Designing a helical minibinder against the Branchiostoma UPF0047 protein YjbQ-like

This site posed a problem of mixed chemistry. Greasy leucine and valine side chains lay beside serine and threonine hydroxyls and exposed backbone, so a binder had to cover the former without leaving the latter short of hydrogen bonds. The target was the UPF0047 protein YjbQ-like from Branchiostoma, possibly a single domain of it. All structures and binding effects here were computed rather than measured, and may be mistaken.

Target sequence: MADKESRGETVWVQQQIRLTDRGRGCHHITPDVEQALEQTMGLRKFDVGVAHLFLQASTASLALSDRFDPAARYDTEAALSSLIPEKSDIWTRICEGSDDMPALVKNCLVGCNLTIPISNGILNTGHGQGIWLLEHKNYGGGRKLVITVQGMYKPTFNKPLGSLGL

Starting binder, 64 residues: SMMNEQLKARLRLLLMFAEQKGNKKAVEETKAAIRALEADPVGAIRLQNSVNMFIMRTIRELGS

Here is the predicted structure of the unmutated complex.
């Protein structure tokens, strides 16, 4: 797309992504998010922007955490289960299953959205940061993720040969 | 702001668990985070990532 004028407009793009059914635990979903952004809105077109990720669930969460070490995901699930156990006298709402109230509390604590910068066509997280889905239900099903990007496209301006300007 | 109140609500929930565990360090750090948000009415915009990272680290500490 060749364009003689620079583009200064901010654009807004939004897409829903279905995440496949996963077991209870912490799951590194950065590849799923990047693939979906490229396929649905051409992530590489953006020069600068912000991606807002919103998980449409009350029993699962989103976090930025360790990108590389699977042990971090395993240990985090263990810690959450120890801190907010299914077997506890504190739960009075138990008719929805033993994992339901703990999942709701875990969601409140961890949160269900992230804001991530976009720079030069990529999600500009820190080197060791990955996007995690934390599934709090034993059988939660697939989850829906809404991603909104606000940003500016890369410049596509080309000057004709022979112009004195650069 | 609404985002600021949401972060504080999450920190107050974390504080409850820190107190239940008797972890004095986590209690004091969580109280300090709440005070930082109270001192800056729009702090959620600037502090959101730091608070999220603190919450995740503290969950791991309290649950170990």
């Amino acid at each position: 797309m060749a364009d003689k004028e620079s583009r200064g407009e901010t654009v807004w793009v939004q897409q829903q992504i279905r995440l496949t059914d996963r077991g209870r635990g912490c799951h590194h979903i950065t590849p799923d998010v990047e693939q979906a952004l490229e396929q649905t809105m051409g992530l590489r077109k953006f020069d600068v922007g912000v991606a807002h990720l919103f998980l449409q669930a009350s029993t699962a969460s989103l976090a930025l955490s360790d990108r590389f070490d699977p042990a971090a995901r395993y240990d985090t699930e263990a810690a959450l289960s120890s801190l907010i156990p299914e077997k506890s006298d504190i739960w009075t709402r138990i008719c929805e299953g033993s994992d339901d109230m703990p999942a709701l509390v875990k969601n409140c604590l961890v949160g269900c959205n992230l804001t991530i910068p976009i720079s030069n066509g990529i999600l500009n997280t820190g080197h060791g940061q990955g996007i995690w889905l934390l599934e709090h239900k034993n059988y939660g099903g697939g989850r829906k993720l809404v991603i909104t990007v606000q940003g500016m496209y890369k410049p596509t301006f080309n000057k004709p040969l022979g112009s004195l300007g650069l | 702001s609404m985002m600021n109140e949401q972060l504080k609500a999450r920190l107050r929930l974390l504080l409850m668990f820190a107190e239940q565990k008797g972890n004095k360090k986590a209690v004091e750090e969580t109280k300090a985070a709440i005070r930082a948000l109270e001192a800056d009415p729009v702090g959620a915009i600037r502090l959101q990532n730091s608070v999220n990272m603190f919450i995740m680290r503290t969950i791991r500490e309290l649950g170990s």

The binder met the target with its first and third helices. From the first, R10, L13, L14 and F17 gathered around target L109 and its neighbors. From the third, M56, I59 and L62 made nonpolar contacts, while R60 and the G63 backbone supplied hydrogen bonds. All mutations were in the binder.

Incorporating M56->Q was predicted to reduce affinity sharply. The methionine, in the third helix, had rested against target A63 and V110. Glutamine instead hydrogen-bonded to target S65 and the L64 backbone, which probably could not repay the cost of burying an amide and giving up nonpolar contact.

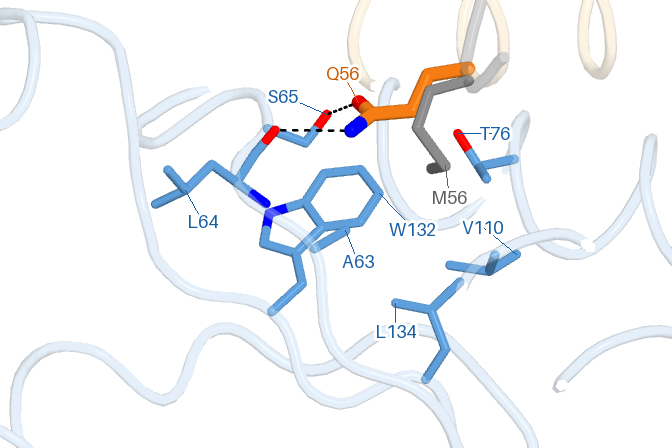
M56->Q near target A63, L64, S65 and V110, with the old side chain gray, the new one orange and target residues blue. Here and below, any dashes link polar atoms that lie close in one sampled model; a bond that most other predictions lack is treated as absent in the text.

R10->Y/L14->I/F17->Y yielded a binder expected to grip far less firmly than the starting design. It had no reliable docked position. Binder R10 had hydrogen-bonded to the backbone of target L109 and V110, L14 had touched L109, and F17 had covered L83, I84 and V105. A hydroxyl on that greasy patch may have been costly, but no single mutation could be blamed.

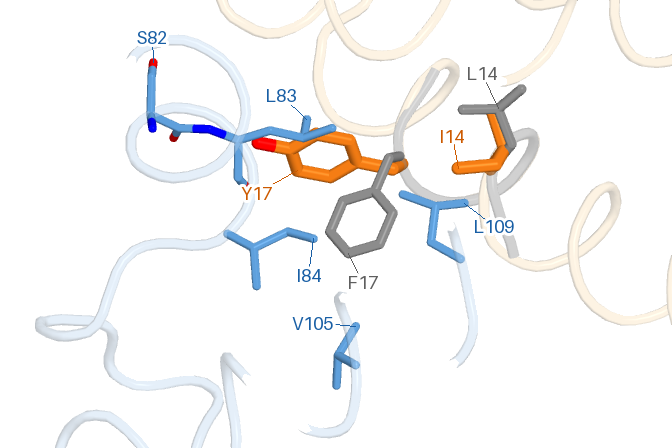
F17->Y and L14->I, overlaid on the earlier pose, near target L83, I84 and L109.

When L13->F/Q48->L/R60->K was modeled, binding appeared essentially unaffected. The larger F13 kept target C108 and L109 and reached V105, which binder F17 lost. L48 found no lasting partner, and K60 lay against target D75 where arginine had hydrogen-bonded to T76. Gains and losses may have canceled, and the starting design stayed.

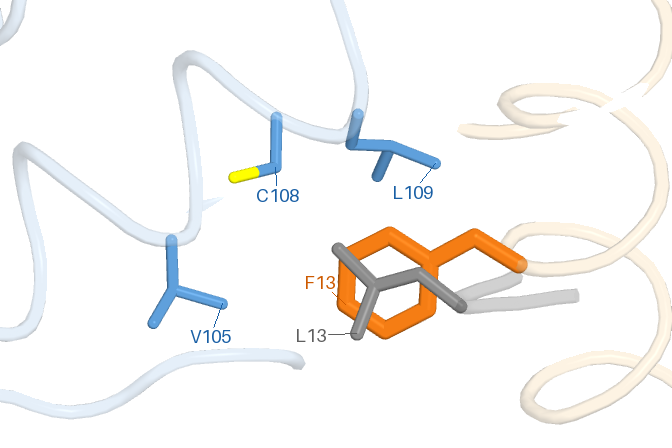
L13->F beside target V105, C108 and L109.

Incorporating K21->E/M56->Q/R60->K cut predicted affinity severely. The model could not place this mutant with confidence. It reversed a charge beside target L83 and replaced the arginine bonded to T76, but it also included M56->Q, which had been enough alone for a large loss.

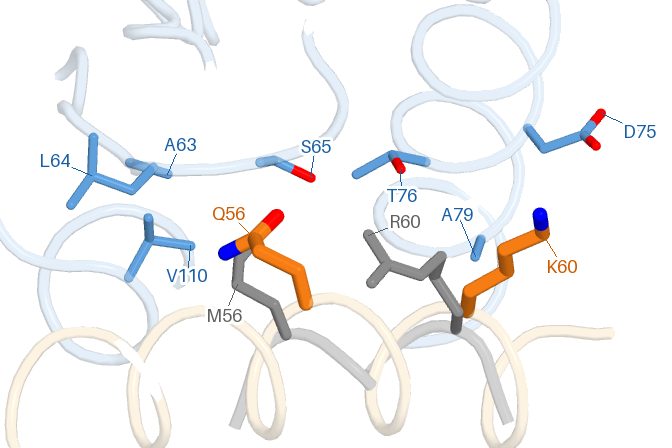
M56->Q and R60->K near target A63, S65, D75 and T76.

L13->I/F17->L/I55->L gave a binder computed to hold less firmly than the best design so far. I13 kept target C108 and L109, but L17 only grazed L83 and L109, and L55 only grazed L109 and V110. Binder L14, M56 and G63 also lost contacts, suggesting that the reshaped side chains together fitted more loosely.

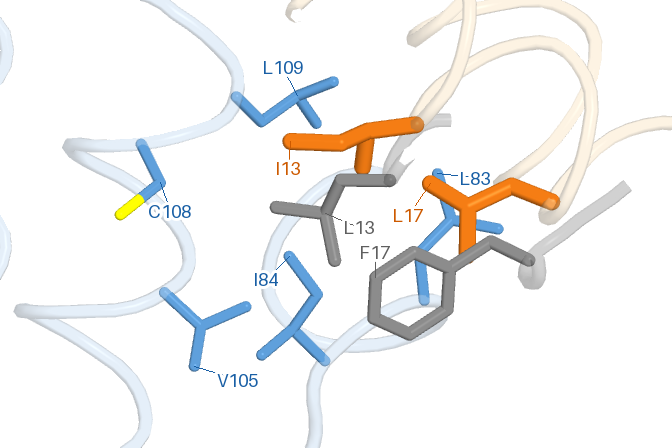
L13->I and F17->L near target L83, V105, C108 and L109.

Modeling R10->K/L13->M/F17->Q indicated greatly impaired binding. No dependable complex emerged. Lysine offers fewer hydrogen-bond donors than arginine to the backbone of target L109 and V110, and glutamine put a polar group where the ring had covered L83 and I84. Either could have contributed.

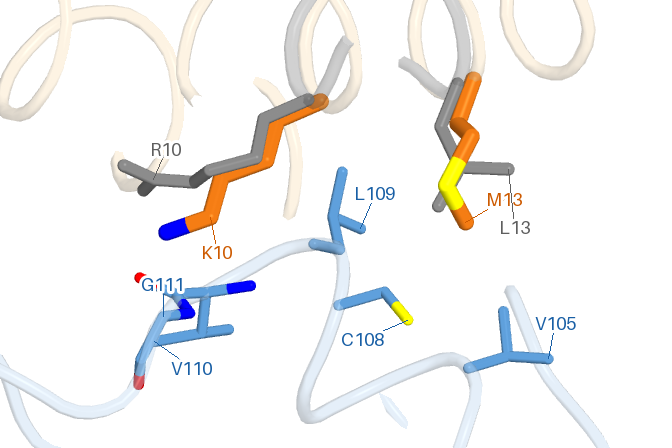
R10->K and L13->M, overlaid on the earlier pose, near target C108, L109 and V110.

Incorporating L13->R was predicted to boost affinity, and it was carried forward. Leucine had made only nonpolar contact with target C108 and L109. Arginine still lay along C108 and also hydrogen-bonded to its backbone, plausibly the source of the gain. Binder M3 and Q6 picked up target N113 as well, although R10 lost its bond to the L109 backbone and F17 and K21 each lost a contact.

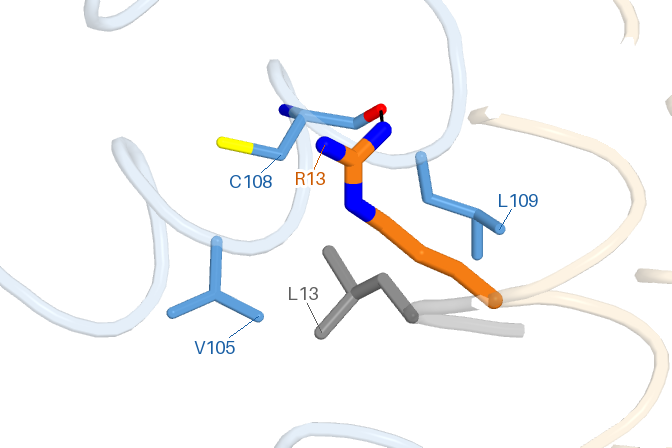
L13->R beside target V105, C108 and L109.

L14->E/N49->K/L62->D yielded a binder expected to hold far more weakly than the best design so far. Its placement was uncertain. Acids replaced leucines that had touched target L109 and L83, and lysine replaced an asparagine bonded to the T115 backbone. Burying charge against leucines was a likely cost, though the three effects were inseparable.

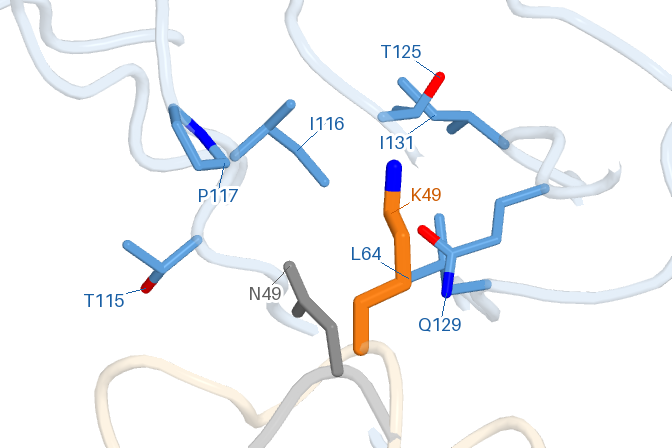
N49->K, overlaid on the earlier pose, near target L64, T115 and P117.

R10->Q appeared to enhance binding in the model, and it joined L13->R in the best design so far. By then, R10 lay across target L109, V110 and G111 but hydrogen-bonded only to the V110 backbone. Glutamine bonded to the backbone of both L109 and V110. Its shorter, neutral amide, able to donate and accept, seemed a better match for this exposed main chain.

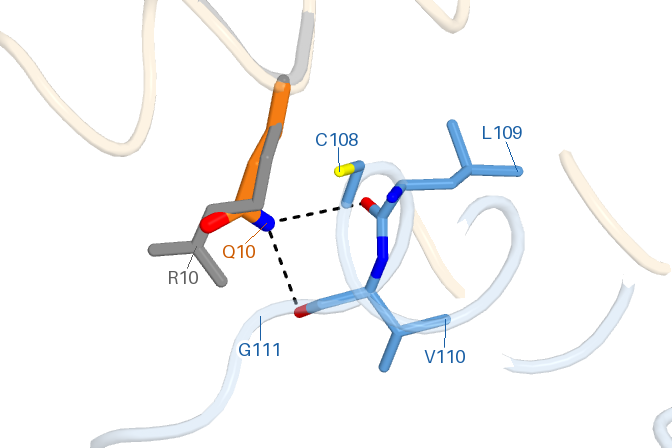
R10->Q beside target L109, V110 and G111.

Incorporating F17->L lowered predicted affinity steeply. The phenylalanine had spanned target L83, I84 and L109, and the mutant had no trustworthy pose. In this background, the smaller side chain may have left too much of that patch uncovered.

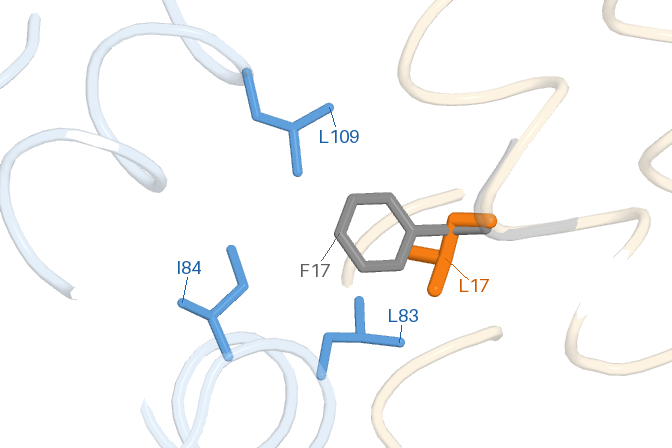
F17->L, overlaid on the earlier pose, near target L83, I84 and L109.

N52->R produced a binder computed to grip much less firmly than the best design so far. The asparagine, in the third helix, had only brushed target L64 and L114, so there was little contact to lose. The mutant could not be docked convincingly, and the contacts did not explain why.

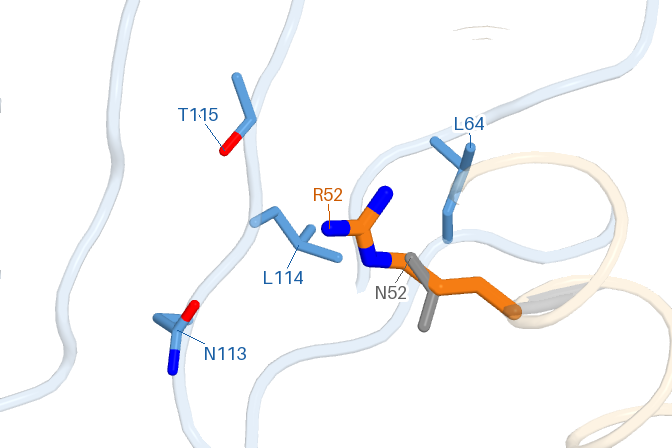
N52->R, overlaid on the earlier pose, near target L64, N113 and L114.

With M16->A modeled, binding appeared badly impaired. This first-helix methionine had no lasting contact with the target, yet the mutant had no settled position. It may have supported the binder's own fold, but the interface offered no explanation.

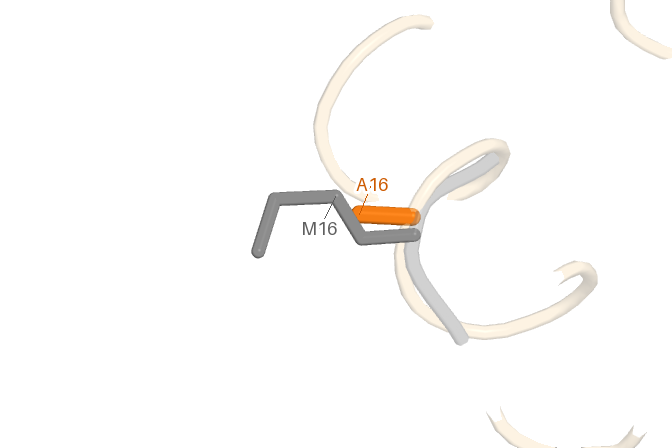
M16->A, overlaid on the earlier pose, with no target residue near enough to draw.

Incorporating L14->K/M53->Q/I55->Y was predicted to reduce affinity greatly. No credible complex formed. The mutations put a charge beside target L109, an amide where methionine had covered L64, S65 and Q129, and a bulky ring where isoleucine had skimmed L109. Lost nonpolar contact and crowding were both plausible.

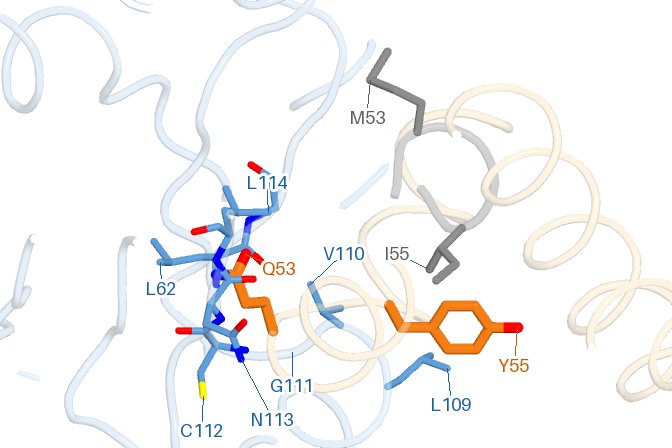
M53->Q and I55->Y, overlaid on the earlier pose, near target A63, L109 and V110.

I59->V gave a binder expected to hold far less tightly than the best design so far. The isoleucine had bridged target L80 and L109, and the mutant's pose was unreliable. Valine is just one carbon smaller, which suggested that this spot needed a close fit.

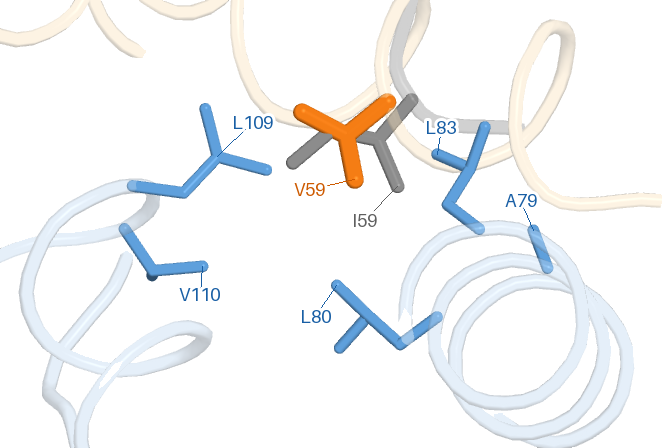
I59->V, overlaid on the earlier pose, near target L80, L83 and L109.

In the model, G63->R appeared to damage binding heavily. The glycine, near the end of the third helix, had hydrogen-bonded through its backbone to target S82. The mutant could not be placed securely, perhaps because so close an approach left no room for a long side chain.

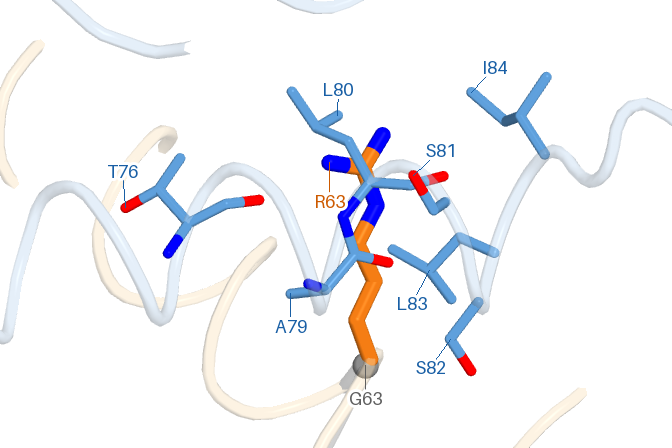
G63->R, overlaid on the earlier pose, near target A79, S82 and L83.

Incorporating R13->L/F17->L/N52->R raised predicted affinity, and all three mutations were kept. The restored L13 gave up the backbone bond to target C108 but touched both C108 and L109. L17 retained only L109, while R52 lay against target L64 and L114, presumably through its long aliphatic stem. F17->L and N52->R had each been very harmful alone in the same background, so their effects evidently depended on one another or on position 13. The contacts did not show how.

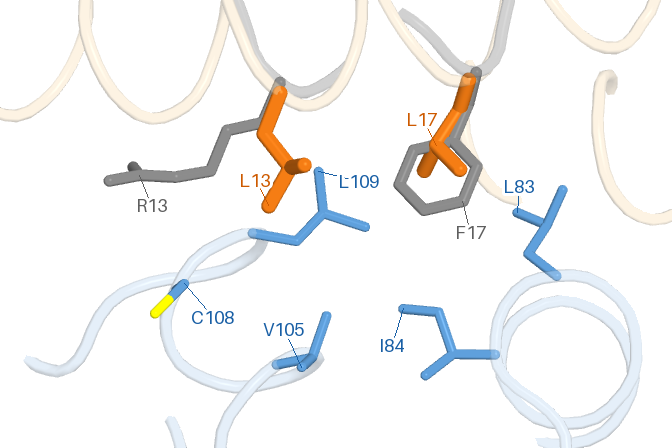
R13->L and F17->L near target L83, C108 and L109.

L62->F yielded a binder computed to grip far less firmly than the best design so far. The ring still touched target L83, but binder R60 lost its hydrogen bonds to target S65 and T76. Binder R52 left L64 and bonded to the N113 backbone, and M56 gained V110. The extra bulk probably shifted the third helix.

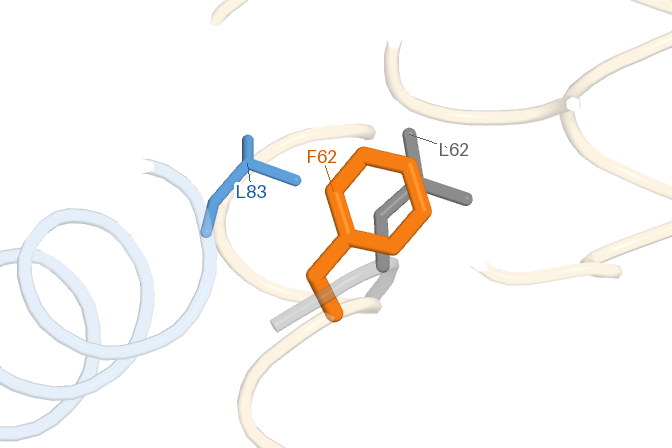
L62->F beside target L83.

Modeling I59->Y pointed to severely impaired binding. Tyrosine brought a large ring and a hydroxyl to the space between target L80 and L109, and no convincing pose resulted. Together with the valine result, this implied a spot closely matched to isoleucine.

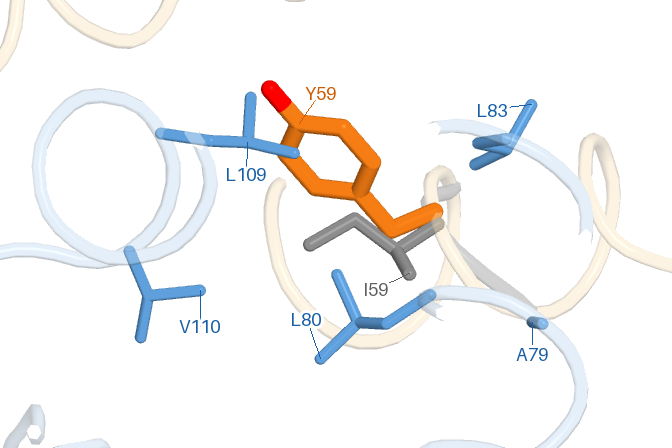
I59->Y, overlaid on the earlier pose, near target L80, L83 and L109.

The best design overall differed from the start by R10->Q/F17->L/N52->R, with position 13 back at leucine. It was predicted to bind far better than the starting design, and its interface was modeled with confidence.

Final binder: SMMNEQLKAQLRLLLMLAEQKGNKKAVEETKAAIRALEADPVGAIRLQNSVRMFIMRTIRELGS

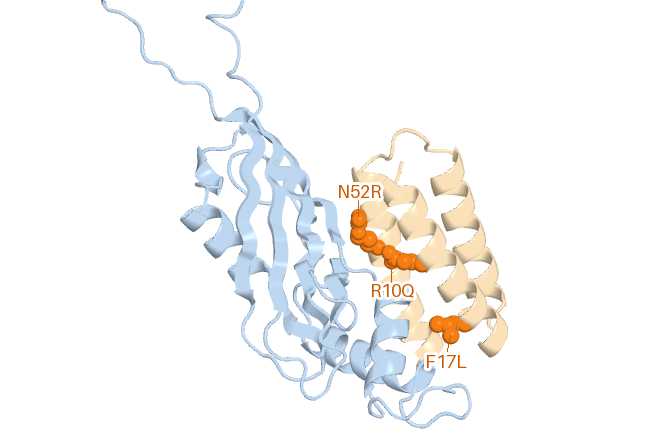
The final complex, with the target pale blue, the binder pale orange and side chains that differ from the start as orange spheres.

The predictions favored a close nonpolar fit around target L109, supplied by binder L13, L14, L17 and I59, with L62 against target L83. They favored methionine at binder position 56, which ended up against target A63, S65, W132 and L134, while I45, R52 and M53 extended coverage along the target's strands. Polar groups suited places with definite partners: binder Q10 with the backbone of target L109 and V110, Q6 with N113, N49 with the T115 backbone, and R60 with S65 and T76. Position 13 accepted either leucine or arginine, depending on context.

The predictions disfavored glutamine at binder position 56, a smaller or bulkier residue at 59, phenylalanine at 62, arginine at 63 and alanine at 16. Charges at 14 also fared badly, though only alongside other mutations. Leucine at 17 and arginine at 52 were favored only together and with leucine at 13, so those three are best treated as a set.